The binder, an antibody Fv, covers a surface of a bacterial DUF503 domain-containing protein made mostly of β-strands, bordered by loops and a helix. This document reports computed structures and predicted binding effects; nothing in it has been measured.

Target sequence: MIIGTLIMSIHIPASESLKGKRAVLRSPLTRTRNSFNVSIAEVDHLDKWQRATIGVACVNTDQKHANATLDKVVELWNRESDLQILDYDISLETIGLEWS

Starting design: VH: QVHLEESGGGLVKPGGSLRLSCVASGFTFSNYYMSWIRQAPGKGLEWLSYIYPDSGSTSNADSMKGRFTISRDNARSSLYLQVHSLRVEDTAVYYCARNGPEKKRLPVVPMHWGQGTLVTVSS VL: QSALTQPPSASGTPGQRVTISCSGSSSKGGFLGIHWYQQLPGTAPKLLIYSNDKRPSGVPDRFSGSRSGTSASLAISGLRSEDEADYYCAALEVFTGAVVFGTGTKVTVL

The two are predicted to dock like this:
Amino acid sequence: MIIGTLIMSIHIPASESLKGKRAVLRSPLTRTRNSFNVSIAEVDHLDKWQRATIGVACVNTDQKHANATLDKVVELWNRESDLQILDYDISLETIGLEWS
Amino acid sequence: QVHLEESGGGLVKPGGSLRLSCVASGFTFSNYYMSWIRQAPGKGLEWLSYIYPDSGSTSNADSMKGRFTISRDNARSSLYLQVHSLRVEDTAVYYCARNGPEKKRLPVVPMHWGQGTLVTVSS
Amino acid sequence: QSALTQPPSASGTPGQRVTISCSGSSSKGGFLGIHWYQQLPGTAPKLLIYSNDKRPSGVPDRFSGSRSGTSASLAISGLRSEDEADYYCAALEVFTGAVVFGTGTKVTVL
């Protein structure tokens, strides 16, 4: 079993409130949930108007497919005009299953 | 072609001040995060600051502690570092850098570097 | 205090494979992707690897990066005399958004 994780650090330059931040994040969050078999949420900087940390997780049987899915999530967020990715990290872990 | 040219370094006495400049060409300057990094003689790299494309936001290392101020002039494609209250340990080559191969996808970690400008703090 | 620790030196003969480790410690949320820089003697650093394992255009494929947890590695296959340089890892620290450079590794070609 493969567990893939993605962490994205986000800057939202025109945001002047938490309401403004949520408005910017709503579309990419919704489109990510609808386009990919992943769990996604804002996981840090919740009280910051212009920063967000986005966490993503997926389960797969293949490392290559898990990595490709998370790369596509990064591409979706990279196309957003109202935010900027500061940096990100993708991590893949193999979890052993006892039976065969 | 991306080009970054630092200037404003030189010999200065402790307690003195300098304004370092970096003139950029070969890219749309206003689209990119910019950074200052320094390297003391025989030592490793030390990140000082990056500044967001909109000039309103910065991230600064603790070593700057109110003595150094990063700024940019997008109309002149220029990055600045104002340094005050200089100490002997501030002796270093100061590098200007543009971050990342693509502005939205790439880290704020330096990708294209200038050749650096030497600041020597000595009595 | 967040840190990226590298061995101070590594060496090999021409044609060999040399690897450089980068071990992270962070008091707060860890590091994002690991990046690697080459600094030839008397020159500014150059980006070799970004986001753990990606090569910028113009970097030969004999340079490769990998990561497992808080440890990263740069590999130089087919070592050449022009690879004699200092090598630094770097990453953005998640919580603070600060950039941290590794301690540096001098690679010597014997």
């Amino acid at each position: 079993m493969i567990i893939g994780t993605l962490i994205m650090s986000i800057h939202i330059p025109a945001s002047e409130s938490l309401k403004g931040k949520r408005a910017v994040l709503r579309s990419p969050l919704t489109r990510t949930r609808n386009s990919f078999n992943v769990s996604i949420a804002e996981v840090d900087h919740l009280d910051k108007w212009q920063r967000a940390t986005i966490g993503v997780a997926c389960v797969n049987t293949d490392q290559k497919h898990a990595n490709a899915t998370l790369d596509k999530v990064v591409e979706l967020w990279n196309r957003e005009s109202d935010l900027q990715i500061l940096d990100y990290d993708i991590s893949l872990e193999t979890i052993g299953l006892e039976w065969s | 072609q991306v080009h970054l040219e630092e200037s404003g370094g030189g010999l200065v006495k402790p307690g003195g001040s300098l304004r370092l400049s970096c003139v950029a060409s070969g890219f749309t300057f206003s689209n990119y995060y910019m950074s200052w990094i320094r390297q003391a003689p025989g030592k490793g790299l030390e990140w000082l600051s990056y500044i967001y494309p909109d000039s309103g936001s910065t991230s600064n290392a603790d070593s700057m502690k109110g003595r150094f101020t990063i700024s940019r002039d997008n109309a002149r494609s220029s990055l600045y570092l104002q340094v005050h209250s200089l100490r002997v340990e501030d002796t270093a080559v100061y590098y200007c850098a543009r971050n990342g191969p693509e502005k939205k996808r790439l880290p704020v970690v330096p990708m294209h570097w200038g050749q650096g400008t030497l600041v020597t703090v000595s009595s | 205090q967040s840190a990226l620790t590298q061995p101070p030196s590594a060496s090999g003969t021409p044609g060999q494979r040399v690897t450089i480790s980068c071990s992270g410690s962070s008091s707060k949320g860890g590091f994002l992707g690991i990046h690697w820089y080459q600094q030839l003697p008397g020159t500014a650093p150059k980006l070799l690897i970004y986001s753990n394992d990606k090569r910028p255009s113009g970097v030969p494929d004999r340079f490769s990066g990998s990561r497992s947890g808080t440890s990263a590695s740069l590999a130089i296959s087919g070592l050449r005399s022009e690879d004699e340089a200092d090598y630094y890892c770097a990453a953005l620290e998640v919580f603070t958004g600060a950039v941290v450079f590794g301690t540096g590794t001098k690679v010597t070609v014997l």

Numbering runs sequentially along each chain rather than following an antibody scheme. Binder residues are labelled heavy-chain or light-chain, and unlabelled residues belong to the target.

At the start, the interface centres on the strand from Q84 to D89. Heavy-chain V108 and light-chain G33 form backbone hydrogen bonds with L86 and Y88. Heavy-chain Y33 hydrogen-bonds to H11 and rests against Q84 and L86, while light-chain L32 lies across I7 and D87 to D89. Light-chain H35 bonds to D87, and light-chain N52 and R67 engage D89. Each round is compared with the baseline, the best design so far, which is initially this one.

## Round 1

Heavy-chain S57Y/R105W with light-chain L32Y is predicted to bind worse than the baseline. In CDR-L1, the tyrosine reaches M8 and S9 but gives up the leucine's contact with D89. In CDR-H3, the tryptophan makes a backbone hydrogen bond to N78, where arginine only grazed the helix, and heavy-chain K104 gains contacts with L83 and Q84. The CDR-H2 tyrosine merely brushes R51. These contacts do not clearly explain the decline.

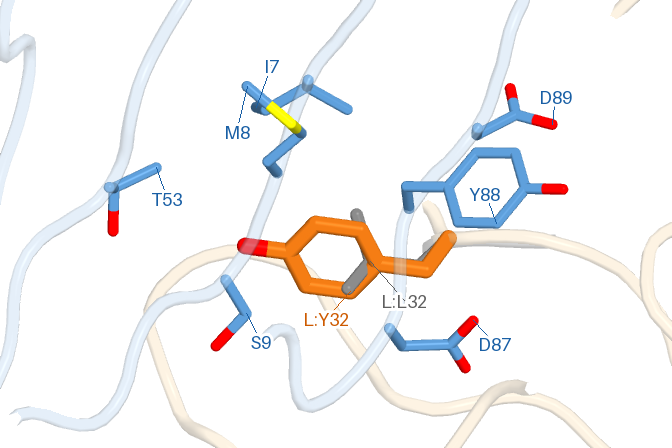
Light-chain L32Y beside I7, M8, S9 and D87 to D89, with the old side chain gray, the new one orange and target residues blue. Only one of the repeated predictions is pictured each time, with dashes for its possible hydrogen bonds; only those that persist from model to model count as bonds in the text.

## Round 2

If the binder is given heavy-chain K104S/R105F and light-chain N52E, it will likely bind far worse. No reliable pose emerges, so only the old contacts offer clues. Light-chain N52, in CDR-L2, hydrogen-bonded to D89, and a glutamate there would set like charges together. The CDR-H3 changes also remove positive charge near the acidic helix.

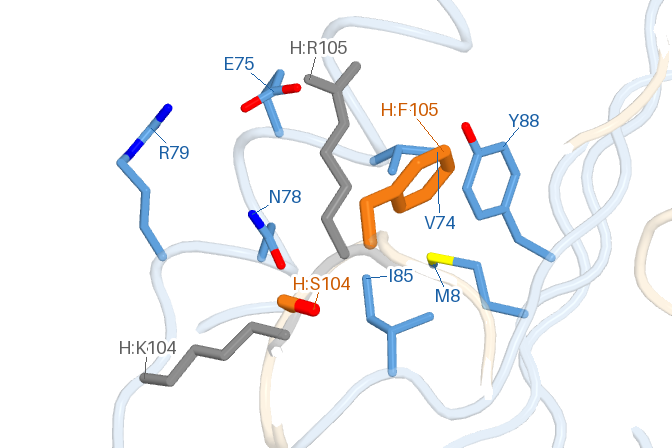
Heavy-chain K104S/R105F laid onto the baseline pose, near V74, E75, N78 and Y88.

## Round 3

The modelled complex suggests that heavy-chain P53R/S57T/P107D greatly loosens binding, and the binder's placement becomes uncertain. None of the original residues made a firm contact. Replacing prolines may free CDR-H2 and CDR-H3 to change shape, and the new aspartate would sit near D87, inviting repulsion.

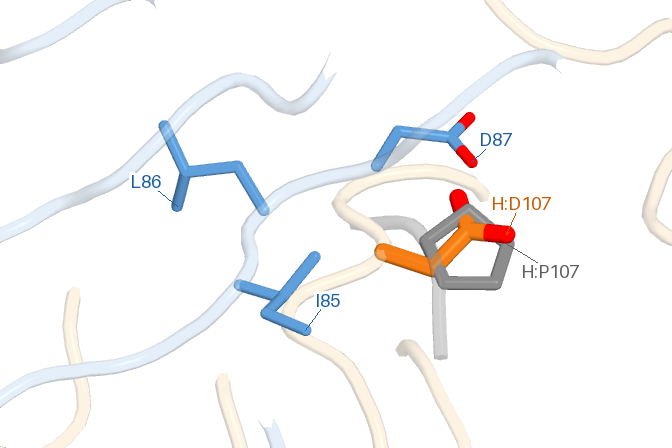
Heavy-chain P107D laid onto the baseline pose, beside I85, L86 and D87.

## Round 4

With heavy-chain R105H and light-chain N52T/V94P in place, predicted binding falls sharply, leaving no trustworthy pose. Threonine may be too short to keep the asparagine's bond to D89. Proline could distort CDR-L3 where it skirts H45, R51 and T53, and histidine largely removes the charge facing the helix.

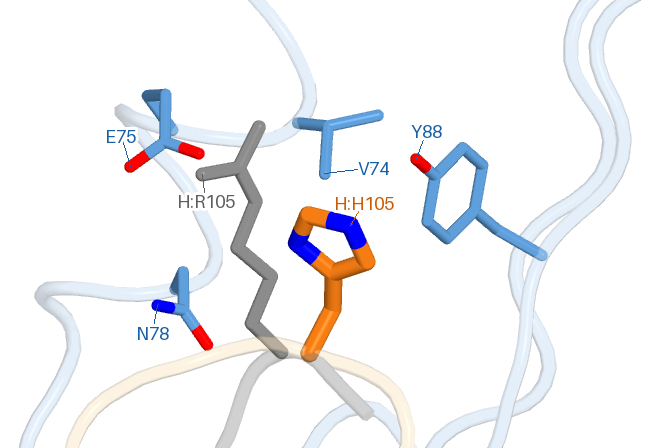
Heavy-chain R105H near V74, E75, N78 and Y88.

## Round 5

Heavy-chain Y33D/R105S with light-chain L32F is expected to bind far worse than the baseline. Its docking is unresolved. In CDR-H1, heavy-chain Y33 bridged H11 and the central strand, and a short, charged aspartate is unlikely to replace its ring against L86. The bulkier phenylalanine beside I7 and the shortened side chain near the helix may also contribute.

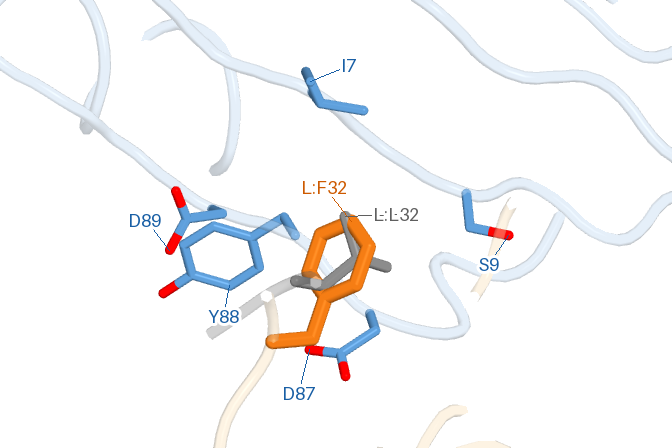
Light-chain L32F beside I7, S9 and D87 to D89.

## Round 6

Given heavy-chain P53W/K103W and light-chain H35Y, the binder will likely bind much more weakly. It finds no dependable placement. Only light-chain H35 had a steady contact, its hydrogen bond to D87, and the longer tyrosine may not fit that space. The tryptophans could also disturb CDR-H2 and CDR-H3.

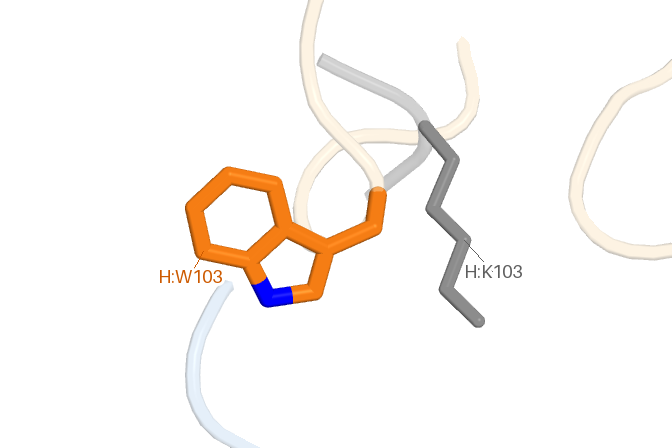
Heavy-chain K103W laid onto the baseline pose, with no target residue close enough to draw.

## Round 7

Modelling suggests that heavy-chain S57D with light-chain G33P/S51N loosens binding severely, and the pose is again in doubt. Light-chain G33 bonded to Y88 through its backbone. Proline has no amide hydrogen and restricts backbone angles, so it plausibly breaks this pairing. The replaced serines lay only at the margins, the heavy-chain one by H11 and Q50 and the light-chain one by Y88.

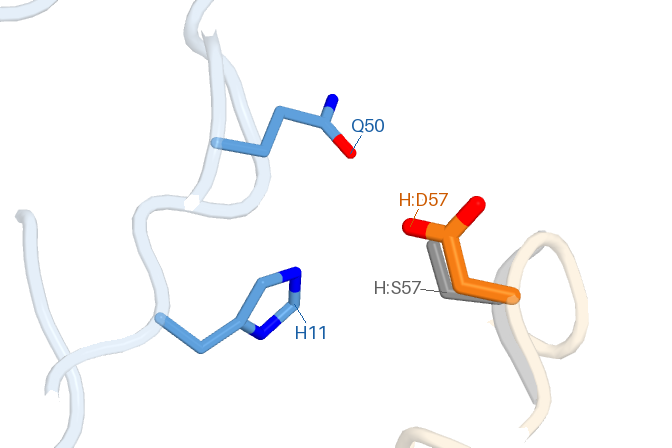
Heavy-chain S57D laid onto the baseline pose, near H11 and Q50.

## Round 8

With heavy-chain T58I and light-chain G33S/G97D in place, predicted binding rises. Light-chain S33 still bonds to the backbone of Y88 and adds a hydrogen bond to D89, a role suited to a small hydroxyl side chain. In CDR-L3, where glycine made no steady contact, light-chain D97 forms a salt bridge with R51 and a hydrogen bond to H45. Heavy-chain I58, like the threonine before it, stays clear of the target.

Elsewhere, heavy-chain Y33 settles against H11 and heavy-chain V108 against Q84, while light-chain L92 loses its hold on D87. Heavy-chain R105 now forms salt bridges with D71 and E75 and bonds to Y88. The new polar contacts probably explain the gain, though no change is tested alone. All three are carried forward as the new baseline.

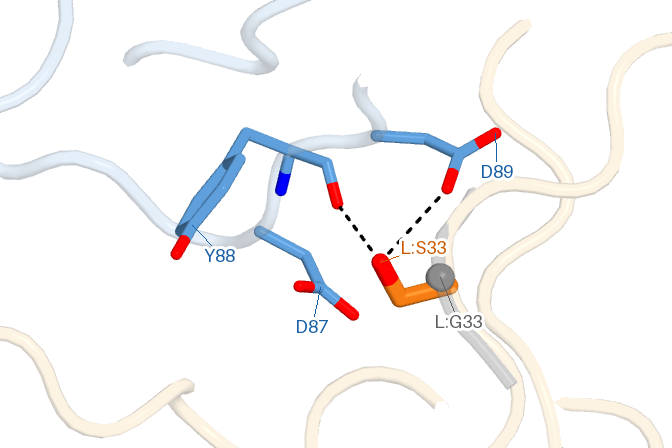
Light-chain G33S beside D87, Y88 and D89.

## Round 9

Heavy-chain R105F with light-chain S33Y/F95Q is predicted to bind worse than this baseline. Phenylalanine forfeits the arginine's links to D71, E75 and Y88, and glutamine loses the old ring's contact with D44. The new tyrosine keeps a backbone bond to Y88 and extends to I90, but no longer hydrogen-bonds to D89. Heavy-chain V108 also loses its backbone bond to L86. The added packing apparently cannot repay these losses.

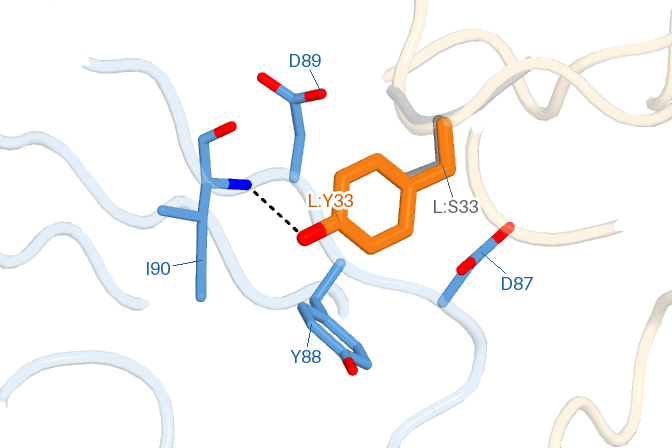
Light-chain S33Y beside D87, Y88, D89 and I90.

## Round 10

If the binder takes heavy-chain E102S/V108Y and light-chain F95A, it will likely bind far worse. The tyrosine bonds to D87 but loses the valine's backbone pairing with L86, suggesting that a large ring displaces CDR-H3 from the strand. Alanine makes a backbone bond to H45 but leaves D44 uncovered. The serine, like the glutamate it replaces, makes no steady contact.

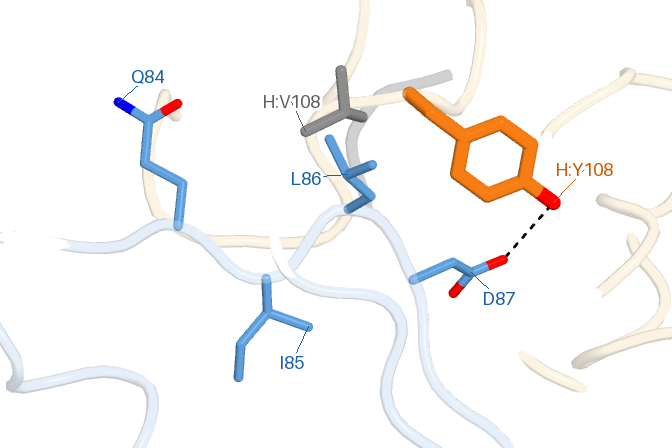
Heavy-chain V108Y beside Q84, I85, L86 and D87.

## Round 11

The model suggests that heavy-chain Y52F/P107G with light-chain S33P greatly weakens binding, with no convincing pose. Proline removes the hydroxyl suited to D89 and again threatens the pairing with Y88. Glycine may slacken CDR-H3 beside L86. Phenylalanine looks milder, since it retains the ring that lay against H11 and R51.

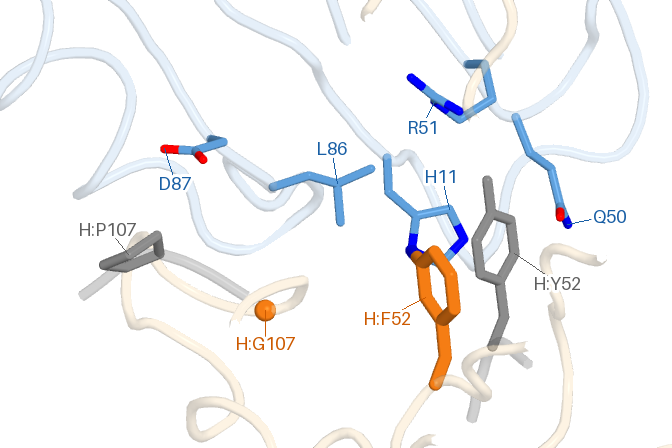
Heavy-chain Y52F/P107G near H11, Q50, R51, L86 and D87.

## Round 12

With heavy-chain Y50L and light-chain S33Y/F95L in place, predicted binding drops steeply. The binder adopts a different pose: light-chain Y33 meets L86 and D87 instead of Y88 and D89, and light-chain L95 meets I7 instead of D44. Heavy-chain L50 loses the tyrosine's faint contact with L86. Light-chain S33Y did not shift this way in round 9, so the accompanying changes probably contribute.

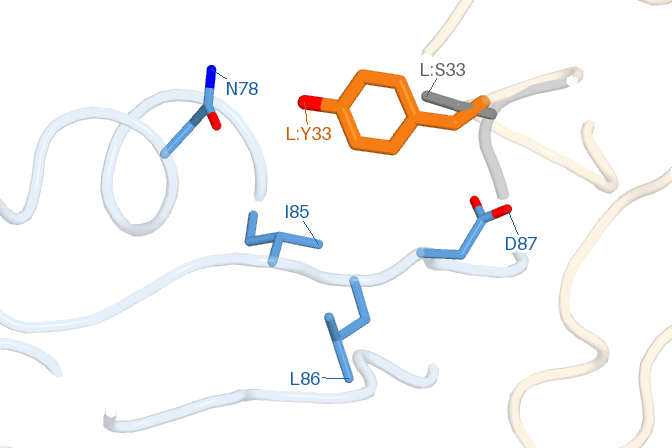
Light-chain S33Y near N78, I85, L86 and D87, with the old binder laid onto the new pose.

## Round 13

Heavy-chain Y33V with light-chain L92E/D97V is expected to bind far worse than the baseline, and cannot be placed reliably. Valine can reproduce neither the tyrosine's hydrogen bond to H11 nor the aspartate's salt bridge with R51. The new CDR-L3 glutamate would also bring negative charge toward D87.

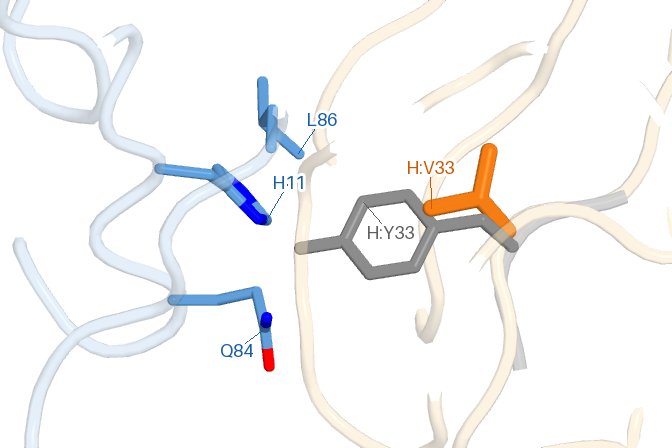
Heavy-chain Y33V laid onto the baseline pose, near H11, Q84 and L86.

## Round 14

Given heavy-chain S57N and light-chain S33K/V94T, the binder will likely bind far more weakly. Lysine forms a salt bridge with D87 but abandons the serine's bonds to Y88 and D89. The asparagine reaches H11, and threonine trades contact with T53 for backbone bonds to H45 and R51. Meanwhile heavy-chain Y33 loses H11, which bonds to heavy-chain Y52 instead. A complementary charge seems insufficient when established contacts are displaced.

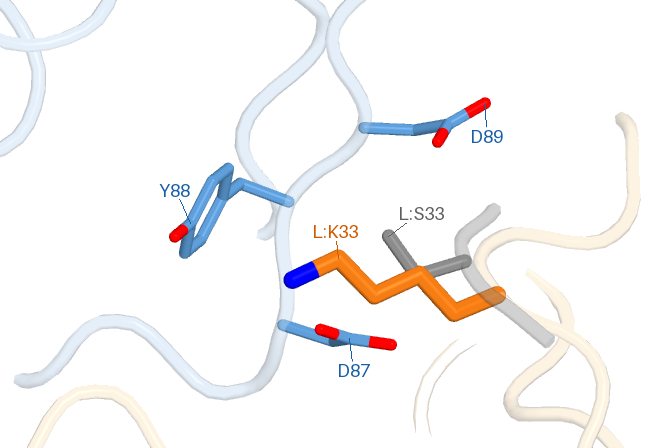
Light-chain S33K beside D87, Y88 and D89.

## Round 15

The modelled complex suggests that heavy-chain E102V/R105P with light-chain V94A loosens binding. The new valine reaches Q84, whereas the alanine loses firm contact with T53. Proline rests against N78 but cannot replace the arginine's bonds to D71, E75 and Y88. As in round 9, losing these is a plausible cost.

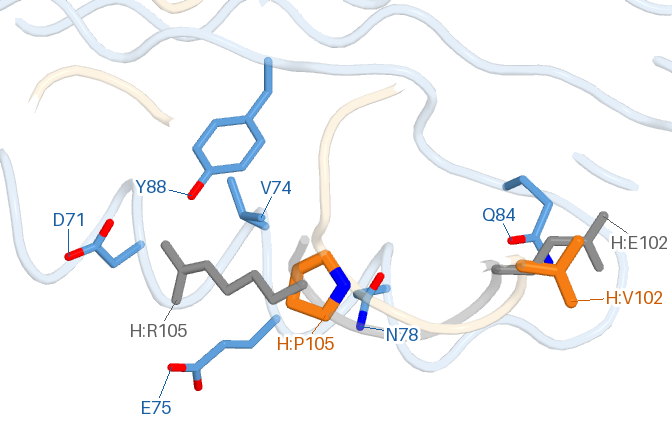
Heavy-chain E102V/R105P near D71, E75, N78, Q84 and Y88.

## Round 16

With heavy-chain D54N/S57R and light-chain L32G in place, predicted binding falls a long way, and no pose can be trusted. Glycine removes the side chain that covered I7 and the central strand. The CDR-H2 changes make the edge near P13 and Q50 more positive, perhaps unfavourably so close to R51.

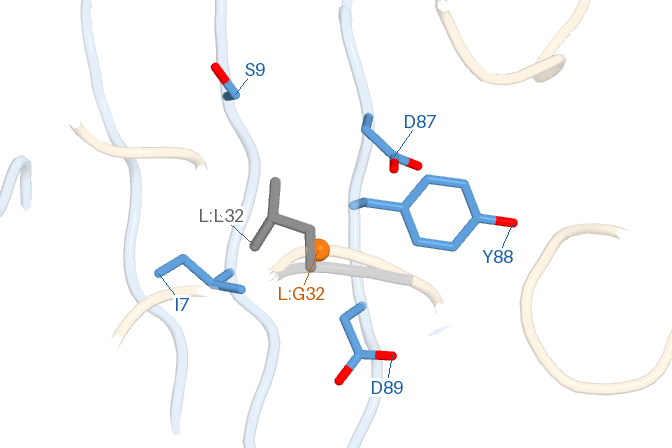
Light-chain L32G beside I7, S9 and D87 to D89.

## Round 17

Heavy-chain E102V with light-chain N52Y/V94A is predicted to bind better than the baseline. Light-chain Y52 keeps the asparagine's hydrogen bond to D89 and adds packing against it. Light-chain A94 trades the valine's packing for backbone bonds to H45 and T53, while heavy-chain V102 only grazes Q84. Heavy-chain Y52, I58 and R105 gain contacts with P13, H11 and V74, respectively.

The valine and alanine also appeared in round 15. The contrast points to retaining heavy-chain R105, adding light-chain Y52, or both. All three changes are kept.

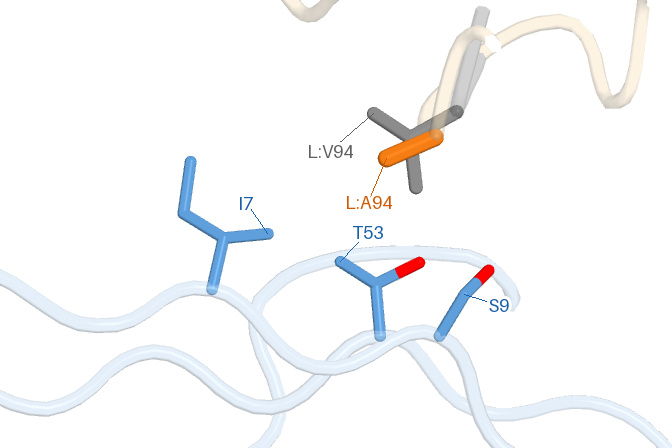
Light-chain V94A near I7, S9 and T53.

## The resulting design

The best design overall comes from round 17 and carries heavy-chain T58I/E102V and light-chain G33S/N52Y/V94A/G97D. It is predicted to bind far better than the start, and its interface is modelled with confidence.

Final design: VH: QVHLEESGGGLVKPGGSLRLSCVASGFTFSNYYMSWIRQAPGKGLEWLSYIYPDSGSISNADSMKGRFTISRDNARSSLYLQVHSLRVEDTAVYYCARNGPVKKRLPVVPMHWGQGTLVTVSS VL: QSALTQPPSASGTPGQRVTISCSGSSSKGGFLSIHWYQQLPGTAPKLLIYSYDKRPSGVPDRFSGSRSGTSASLAISGLRSEDEADYYCAALEAFTDAVVFGTGTKVTVL

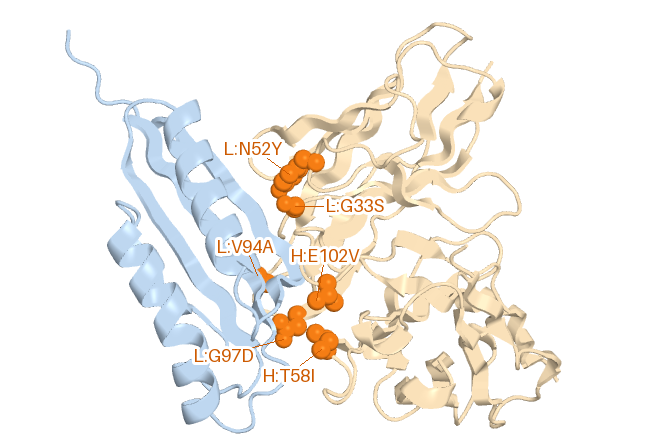
The final complex, with the target pale blue, the binder pale orange and the changed side chains as orange spheres.

## What the target asks of a binder

Because changes came in groups, preferences at single positions remain inferences. The predictions favour preserving the hydrogen bonds to the backbone of L86 and Y88, with a compact valine at heavy-chain 108 and a small serine at light-chain 33. Around these, they favour leucine at light-chain 32 over I7, and tyrosine at heavy-chain 33 between H11 and L86.

The acidic residues suit donors and positive charge: light-chain H35 for D87, light-chain S33, Y52 and R67 for D89, and heavy-chain R105 for D71 and E75. The patch at H45 and R51 instead suits an aspartate at light-chain 97, with nearby light-chain F95 covering D44.

The predictions disfavour new acidic side chains facing D87 or D89, proline or long side chains at light-chain 33, bulk at heavy-chain 108, and shortening of the main packing residues. New contacts appear most useful when they leave the central strand's hydrogen bonds intact.